Interviewer: What surface of the target does this binder cover?

Designer: A patch of strands, loops and an adjoining helix on a pseudouridine synthase from Lachnospiraceae. All structures and outcomes here are computed, with no experiment behind them.

Interviewer: The target sequence is MNRILIYRISEKDSPCTVESFLKARGYSRQIIIQLKKNSNSIKANGRWAYIKTMLHTGDELMIFLEEPQSSERILPVPLPLSVVYEDEDILVVDKPADMPVHPSINNYDNTLANAVAYYYQSDKEPFVFRCINRLDRDTTGLLIVAKNALSASILSAQMKERQIHRTYLALCDGTLPSSQGTIDAPIARREGSAIERCVDFENGERAVTHYRVLETCSQVTLAELRLETGRTHQIRVHMQYLGAPLMGDYLYHPDFTRISRVALHSSALEFMHPITGKPMRFHVPLPEDMEKARQPRRI

The starting minibinder is MFRLDDPEFDEEARRYARAAFELAKRRFGDDAASFVLELSRAEVTIDGTTLKVYTLRFSNGRRYRFLVYDGEIKLKQAR

This is the structural model for those sequences.
């Protein structure tokens, strides 16, 4: 979405070019290129300026970020959307089960991207879907959507630097070896599979999951999980590797006696706001199906 | 589905859901519906300040988000 940013040049930054000032503030190369192409994108002290314009202490810099067009191939569809938080720069949602994040083959109108595109359709301006973290189709919980390219660039850098903290809740079948622990086991694609992953110490990519047991009742464990890494199916594979696979996992533990989907929920996110720099924390409780599944079944 | 008198919700959630429903009726008129079909909740902490967010869906299909801050209900958004 379109965004206007206003900066006051401090003595610390002066003298500098517009380009060097923006690069220091998380503007990606692609954003800089886009600003160069649009002659109406930069003002210095109320006058149209260029990427090479020199800035001095007390100058006012105004940046007009524009989206040239909406995301291609994302159809707006009036799907369920649970909005937790929204401002000019971010949208935080609580994703339901049975919803992929991005369109793919056979999933072109049933995704979070379709729902968010519909949510912004009435704004009558270009919208590009930029999701910062990912959840599997049947995983529920918190996702961050960036509303502009600058917010996406800054949040993506936080993700790379492991400054976005992700907390999950899971229902595991069985007991864990201790009340807390660390699973440090590399993950690779299982040979001969299009979608399955496995622990692979020889060819896997680094994957680290920290867990803490919250409760155990009748061979079902509610665990809190924190990720250092974000590999595909990481929690699902790591918990299977421990011998306490997730309930309802159609790939790694197809036991649907308590729940009809993988019992995994993104319950908390912590990060710094991409523009204001303020610390932010989001929390959503267990969904109803997981809450019911942790109770002992009656005959 | 959430009902305002459901004993399985905590007393705080029921109180805020009722107050938010009355606020929505006042702001958007009598077509807001007679009961809540759905309640979802989240917590948001910004710069050390924690807000509770409740999303209510009425029988007429409308959705409203309410923030609870310092015990006050603020209507932030309806979409």
């Amino acid at each position: 979405m379109n965004r206007i940013l206003i900066y006051r040049i401090s003595e610390k930054d002066s003298p500098c070019t517009v380009e060097s000032f923006l690069k220091a503030r998380g503007y990606s190369r692609q954003i800089i290129i886009q600003l160069k192409k649009n002659s109406n994108s930069i003002k210095a002290n109320g006058r149209w300026a260029y990427i090479k314009t020199m800035l001095h202490t007390g100058d006012e810099l105004m940046i007009f970020l524009e989206e040239p067009q909406s995301s291609e191939r994302i159809l707006p569809v009036p799907l369920p959307l649970s909005v937790v938080y929204e401002d000019e720069d971010i949208l935080v949602v609580d994703k339901p089960a049975d919803m992929p994040v991005h369109p793919s083959i056979n999933n072109y109108d049933n995704t979070l991207a379709n729902a968010v595109a519909y949510y912004y359709q009435s704004d009558k301006e270009p919208f590009v879907f930029r999701c910062i973290n990912r959840l599997d189709r049947d995983t529920t919980g918190l996702l961050i959507v960036a509303k502009n390219a600058l917010s996406a660039s800054i949040l993506s850098a936080q993700m790379k630097e492991r400054q976005i903290h992700r907390t999950y809740l899971a229902l595991c079948d069985g007991t864990l070896p201790s009340s807390q622990g660390t699973i440090d086991a590399p993950i690779a694609r299982r040979e001969g599979s299009a979608i399955e992953r496995c622990v692979d110490f020889e060819n896997g990519e680094r994957a680290v999951t920290h867990y803490r047991v919250l409760e155990t009742c009748s061979q079902v464990t509610l665990a809190e999980l924190r990720l250092e890494t974000g590999r595909t199916h990481q929690i699902r594979v790591h918990m299977q590797y421990l011998g306490a696979p997730l309930m309802g996992d159609y790939l790694y533990h197809p036991d649907f006696t308590r729940i009809s989907r993988v019992a995994l929920h993104s319950s908390a996110l912590e990060f710094m706001h991409p523009i204001t720099g303020k610390p932010m924390r989001f929390h959503v409780p267990l969904p109803e199906d997981m809450e019911k599944a942790r109770q002992p079944r009656r005959i | 589905m959430f009902r305002l008198d459901d004993p399985e919700f905590d007393e705080e959630a029921r109180r805020y859901a009722r107050a938010a429903f009355e606020l929505a009726k006042r702001r958007f008129g009598d077509d807001a519906a007679s009961f809540v079909l759905e309640l979802s909740r989240a917590e948001v902490t910004i710069d050390g300040t924690t807000l509770k967010v409740y999303t209510l869906r009425f029988s007429n299909g409308r959705r409203y988000r309410f923030l609870v801050y310092d015990g006050e209900i603020k209507l932030k958004q309806a979409r």

Positions up to 79 will mean the binder, and higher ones the target. Binder V44, in strand 2, rests against target Y85 and F282. Is V44L predicted to bind more strongly than the start?

Designer: No, predicted binding weakens, and the complex has no reliable placement. Leucine branches farther from the backbone than valine, which may suit this strand less well.

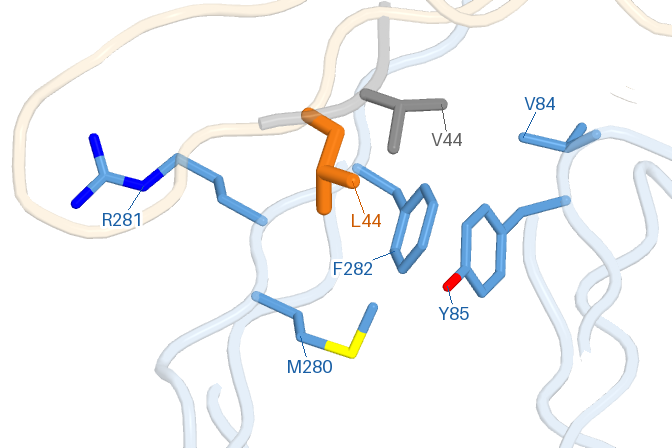
V44L near target Y85 and F282, with the old side chain gray, the new one orange and target residues blue. Only one of the repeated predictions is pictured each time, with dashes for its possible hydrogen bonds; some don't hold up in repeat predictions, and the text doesn't count them.

Interviewer: The binder's terminal R79 lies against target Y119. Does R79L weaken or strengthen modelled binding?

Designer: It weakens it. The binder's position becomes uncertain, so the contacts offer no explanation.

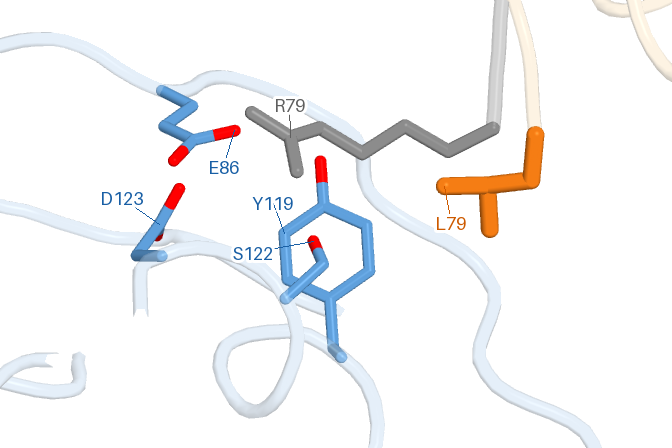
R79L laid onto the earlier pose, near target Y119.

Interviewer: V44S/R63M changes that same valine and a strand 5 arginine that grazes target P80 and L81. Should the binder stick better?

Designer: No, predicted binding is worse, with no dependable arrangement. Serine probably offers the aromatic rings too little nonpolar surface, though R63M could also contribute.

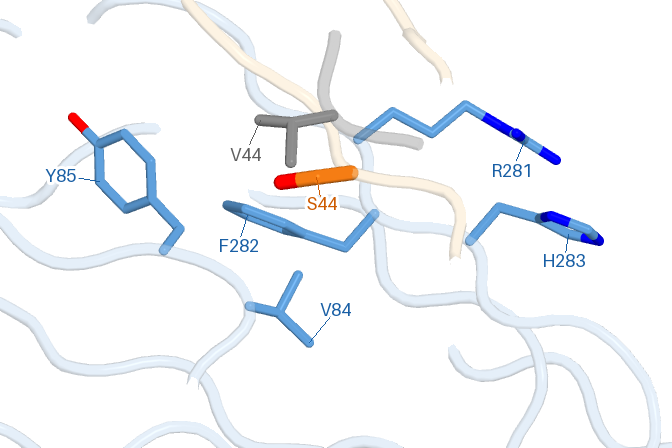
V44S laid onto the earlier pose, near target Y85 and F282.

Interviewer: Loop residue R41 brushes target V284 and P285, and I46 in strand 2 meets Y85 and M280. Loop residue D47 touches K278 and hydrogen-bonds to P279, backbone to backbone. Is R41Y/I46F/D47M an improvement or a regression?

Designer: A predicted regression, without a settled docking. Phenylalanine might crowd the site, and methionine removes a negative charge beside K278, but the mutations can't be separated.

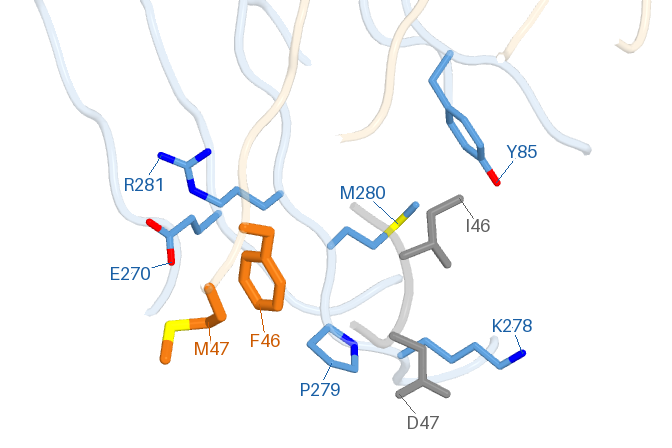
I46F/D47M laid onto the earlier pose, near target Y85, K278 and M280.

Interviewer: T45, in strand 2, pairs its backbone with target R281 and leans on that residue. In what direction, if any, would T45F move binding?

Designer: Upward in the prediction, making it the current lead. F45 keeps both interactions, while I46 gains contact with target K278, D47 with P279, and L67 with Y85. The ring may help seat the strand.

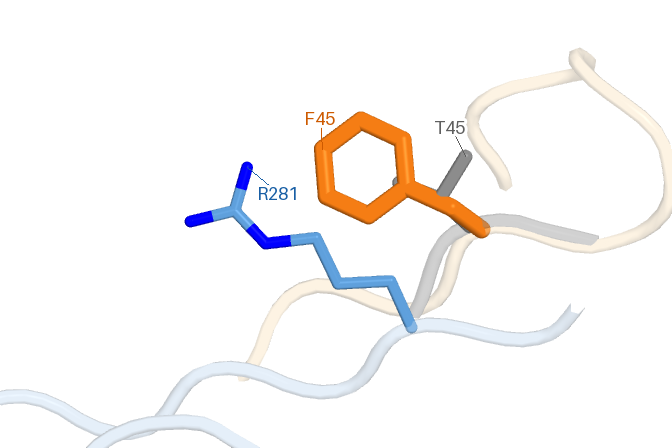
T45F beside target R281.

Interviewer: So I46, D47 and strand 5's L67 now cover target Y85 and K278 through M280. Does I46L/D47Q/L67V bring stronger predicted binding than the current lead?

Designer: No, it is far weaker, and the binding geometry is unresolved. Reshaping two hydrophobic side chains while removing a charge may spoil a close fit.

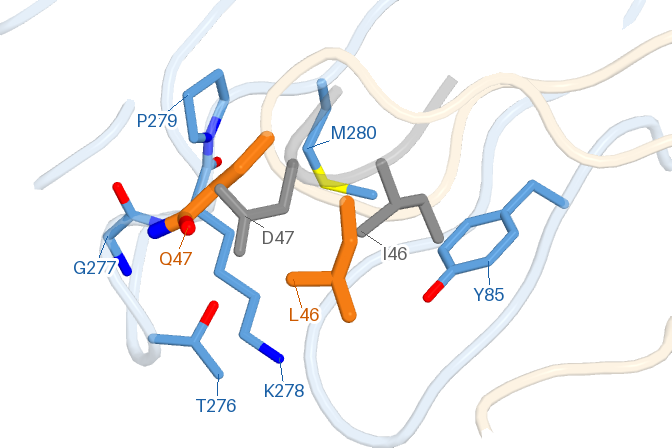
I46L/D47Q laid onto the earlier pose, near target Y85, K278 and M280.

Interviewer: F45P/I46V/D47G alters the stretch running along target K278 to R281. Does modelled binding weaken or strengthen?

Designer: It weakens greatly, leaving no trustworthy placement. Proline lacks the amide hydrogen used in strand pairing, a plausible cause, though the other mutations also strip away contact surface.

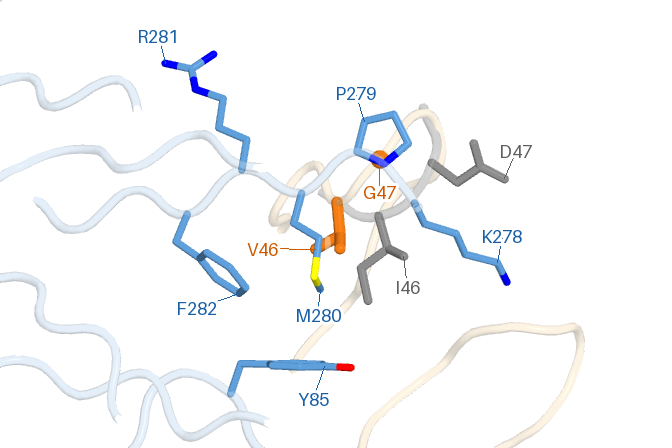
I46V/D47G laid onto the earlier pose, near target K278, P279 and M280.

Interviewer: F45T/K74N/K76Y restores the threonine opposite R281 and changes strand 6. There, K74 has no steady partner, while K76 touches target Y119 and forms a salt bridge with E86. Should this stick better?

Designer: Yes, predicted binding improves greatly, and this becomes the current lead. Y76 lies across target V83 through E86 and hydrogen-bonds to the V84 backbone. N74 bonds to the E86 backbone, Q77 meets Y119, and T45 retains its pairing. A42, I46 and R65 lose some contact, but the broader strand 6 footprint probably outweighs that.

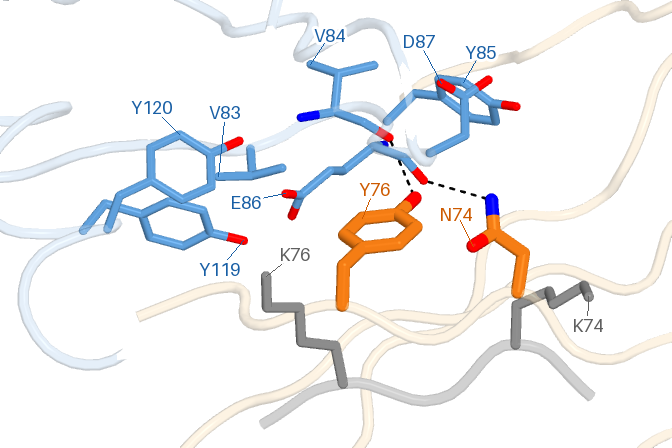
K76Y/K74N near target V83, V84, Y85 and E86.

Interviewer: Q77, also in strand 6, rests on target Y119 and hydrogen-bonds to it through its own backbone. Is Q77R an improvement or a regression?

Designer: A predicted improvement, carried forward as the current lead. R77 keeps those contacts, adds hydrogen bonds to the Y119 backbone and S122, and forms a salt bridge with D123. Its length and charge seem well suited to this helix.

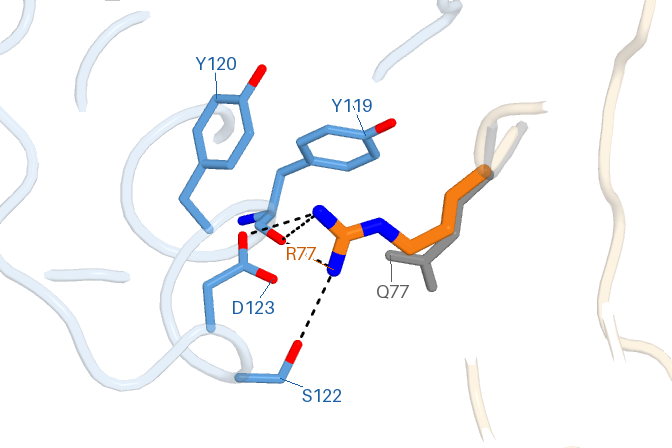
Q77R near target Y119, S122 and D123.

Interviewer: Which way would Y76K move binding, replacing the ring that spans target V83 through E86?

Designer: Sharply downward in the model. K76 touches only E86, and although R65 regains V83, R77 loses much of its hold on Y119 and S122. This isolates the tyrosine's value, and suggests it also positions its neighbor.

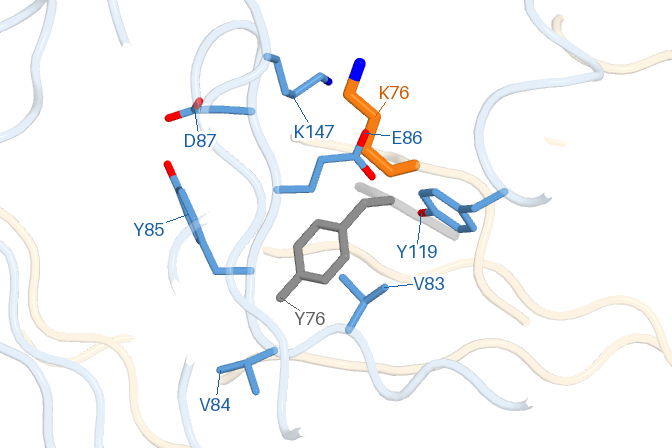
Y76K near target V83, V84, Y85 and E86.

Interviewer: R41 now sits against target P285, and D47 still meets K278 and the P279 backbone. Does R41L/D47N give stronger predicted binding?

Designer: No, much weaker, with the binder's location in doubt. Asparagine has roughly aspartate's shape without its charge, so attraction to K278 may matter, but R41L could equally be responsible.

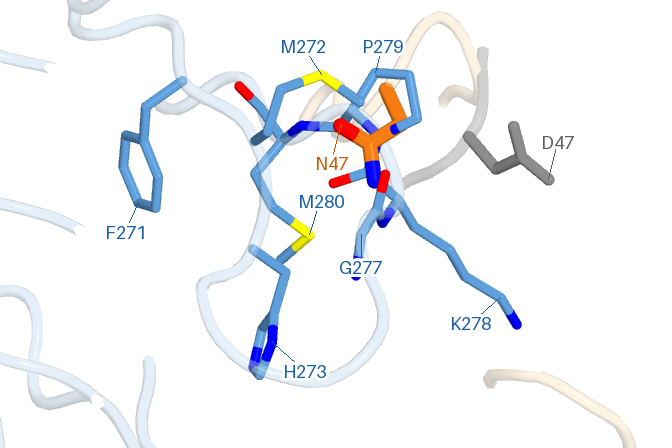
D47N laid onto the earlier pose, near target K278 and P279.

Interviewer: V44 still touches target Y85 and F282. Does V44I weaken or strengthen binding?

Designer: Neither; the prediction is about steady, so valine stays. I44 adds target V84 and Y69 reaches K278, while T45 loses side-chain contact with R281 and I46 leaves Y85. Isoleucine shares valine's branching near the backbone, perhaps why it is tolerated, although leucine and serine appeared in an earlier design.

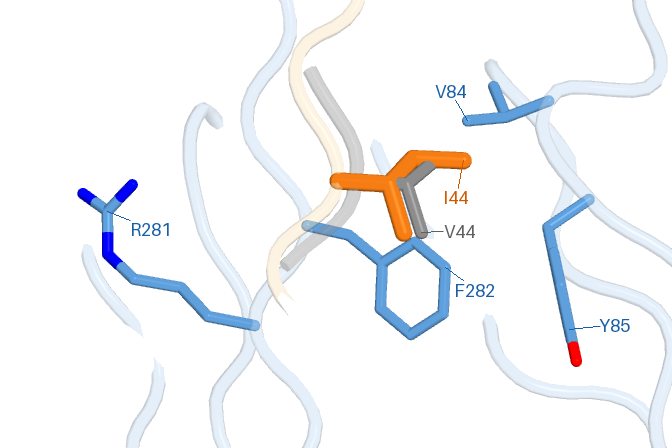
V44I near target V84, Y85 and F282.

Interviewer: With R41 on target P285 and R79 now only skimming L81 and Y119, should R41K/R79Y make the binder stick better?

Designer: No, predicted binding stays roughly level, and the current lead stands. K41 preserves the P285 contact, and Y79 settles against L81 and Y119. Extra contact at the terminus apparently needn't bring a gain.

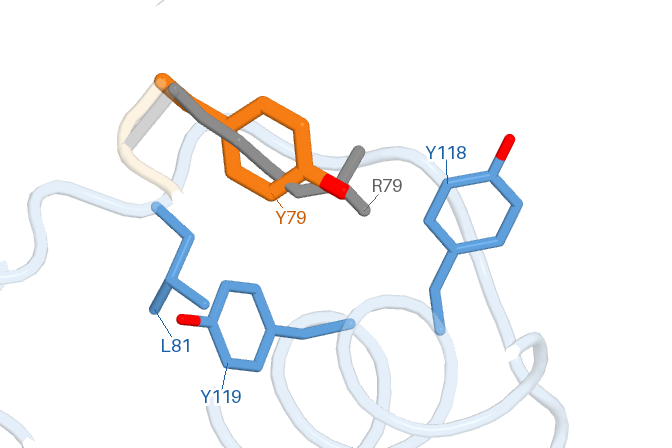
R79Y near target L81 and Y119.

Interviewer: V53I/R79N changes that terminal arginine and a loop valine that just reaches target V84. Improvement or regression?

Designer: An improvement in the prediction, and it is kept. I53 still only grazes V84, and N79 lightly meets L81, V83 and Y119. A78 gains a backbone hydrogen bond with V83 and I46 regains K278, while V44 and I46 lose Y85, and T45 loses side-chain contact with R281. The tail may lie better along the target, but neither mutation can be credited alone.

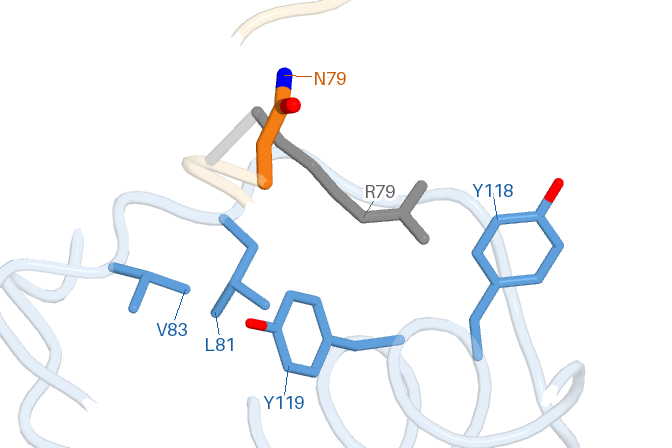
R79N near target L81, V83 and Y119.

Interviewer: Which design comes out best overall?

Designer: That one, carrying V53I/K74N/K76Y/Q77R/R79N. It has a confidently modelled interface and is predicted to bind far better than the start. Its sequence is MFRLDDPEFDEEARRYARAAFELAKRRFGDDAASFVLELSRAEVTIDGTTLKIYTLRFSNGRRYRFLVYDGEINLYRAN

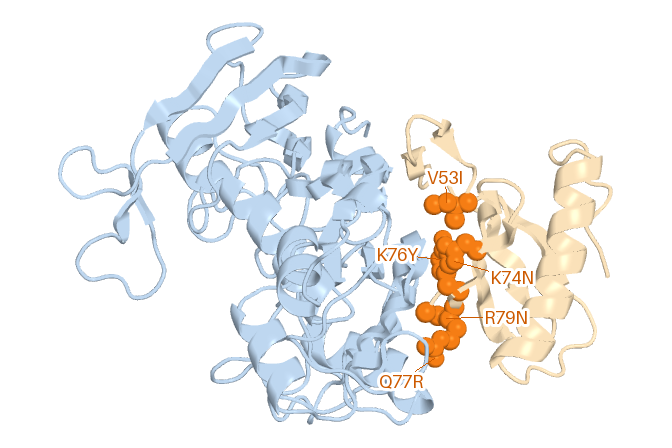
The final complex, target pale blue and binder pale orange, with side chains that differ from the start as orange spheres.

Interviewer: What does this target want from a binder?

Designer: The predictions favor backbone pairing from binder E43, T45 and D47 to target H283, R281 and P279, with valine or isoleucine at 44 against F282. They most clearly favor tyrosine at 76 across target V83 through E86, and arginine at 77 reaching Y119, S122 and D123. N74 and A78 add bonds to the target backbone.

They disfavor leucine at 44, lysine at 76 and, in the starting design, leucine at 79. Keeping I46 and D47 and avoiding proline at 45 also looks prudent, though that evidence comes only from combined mutations.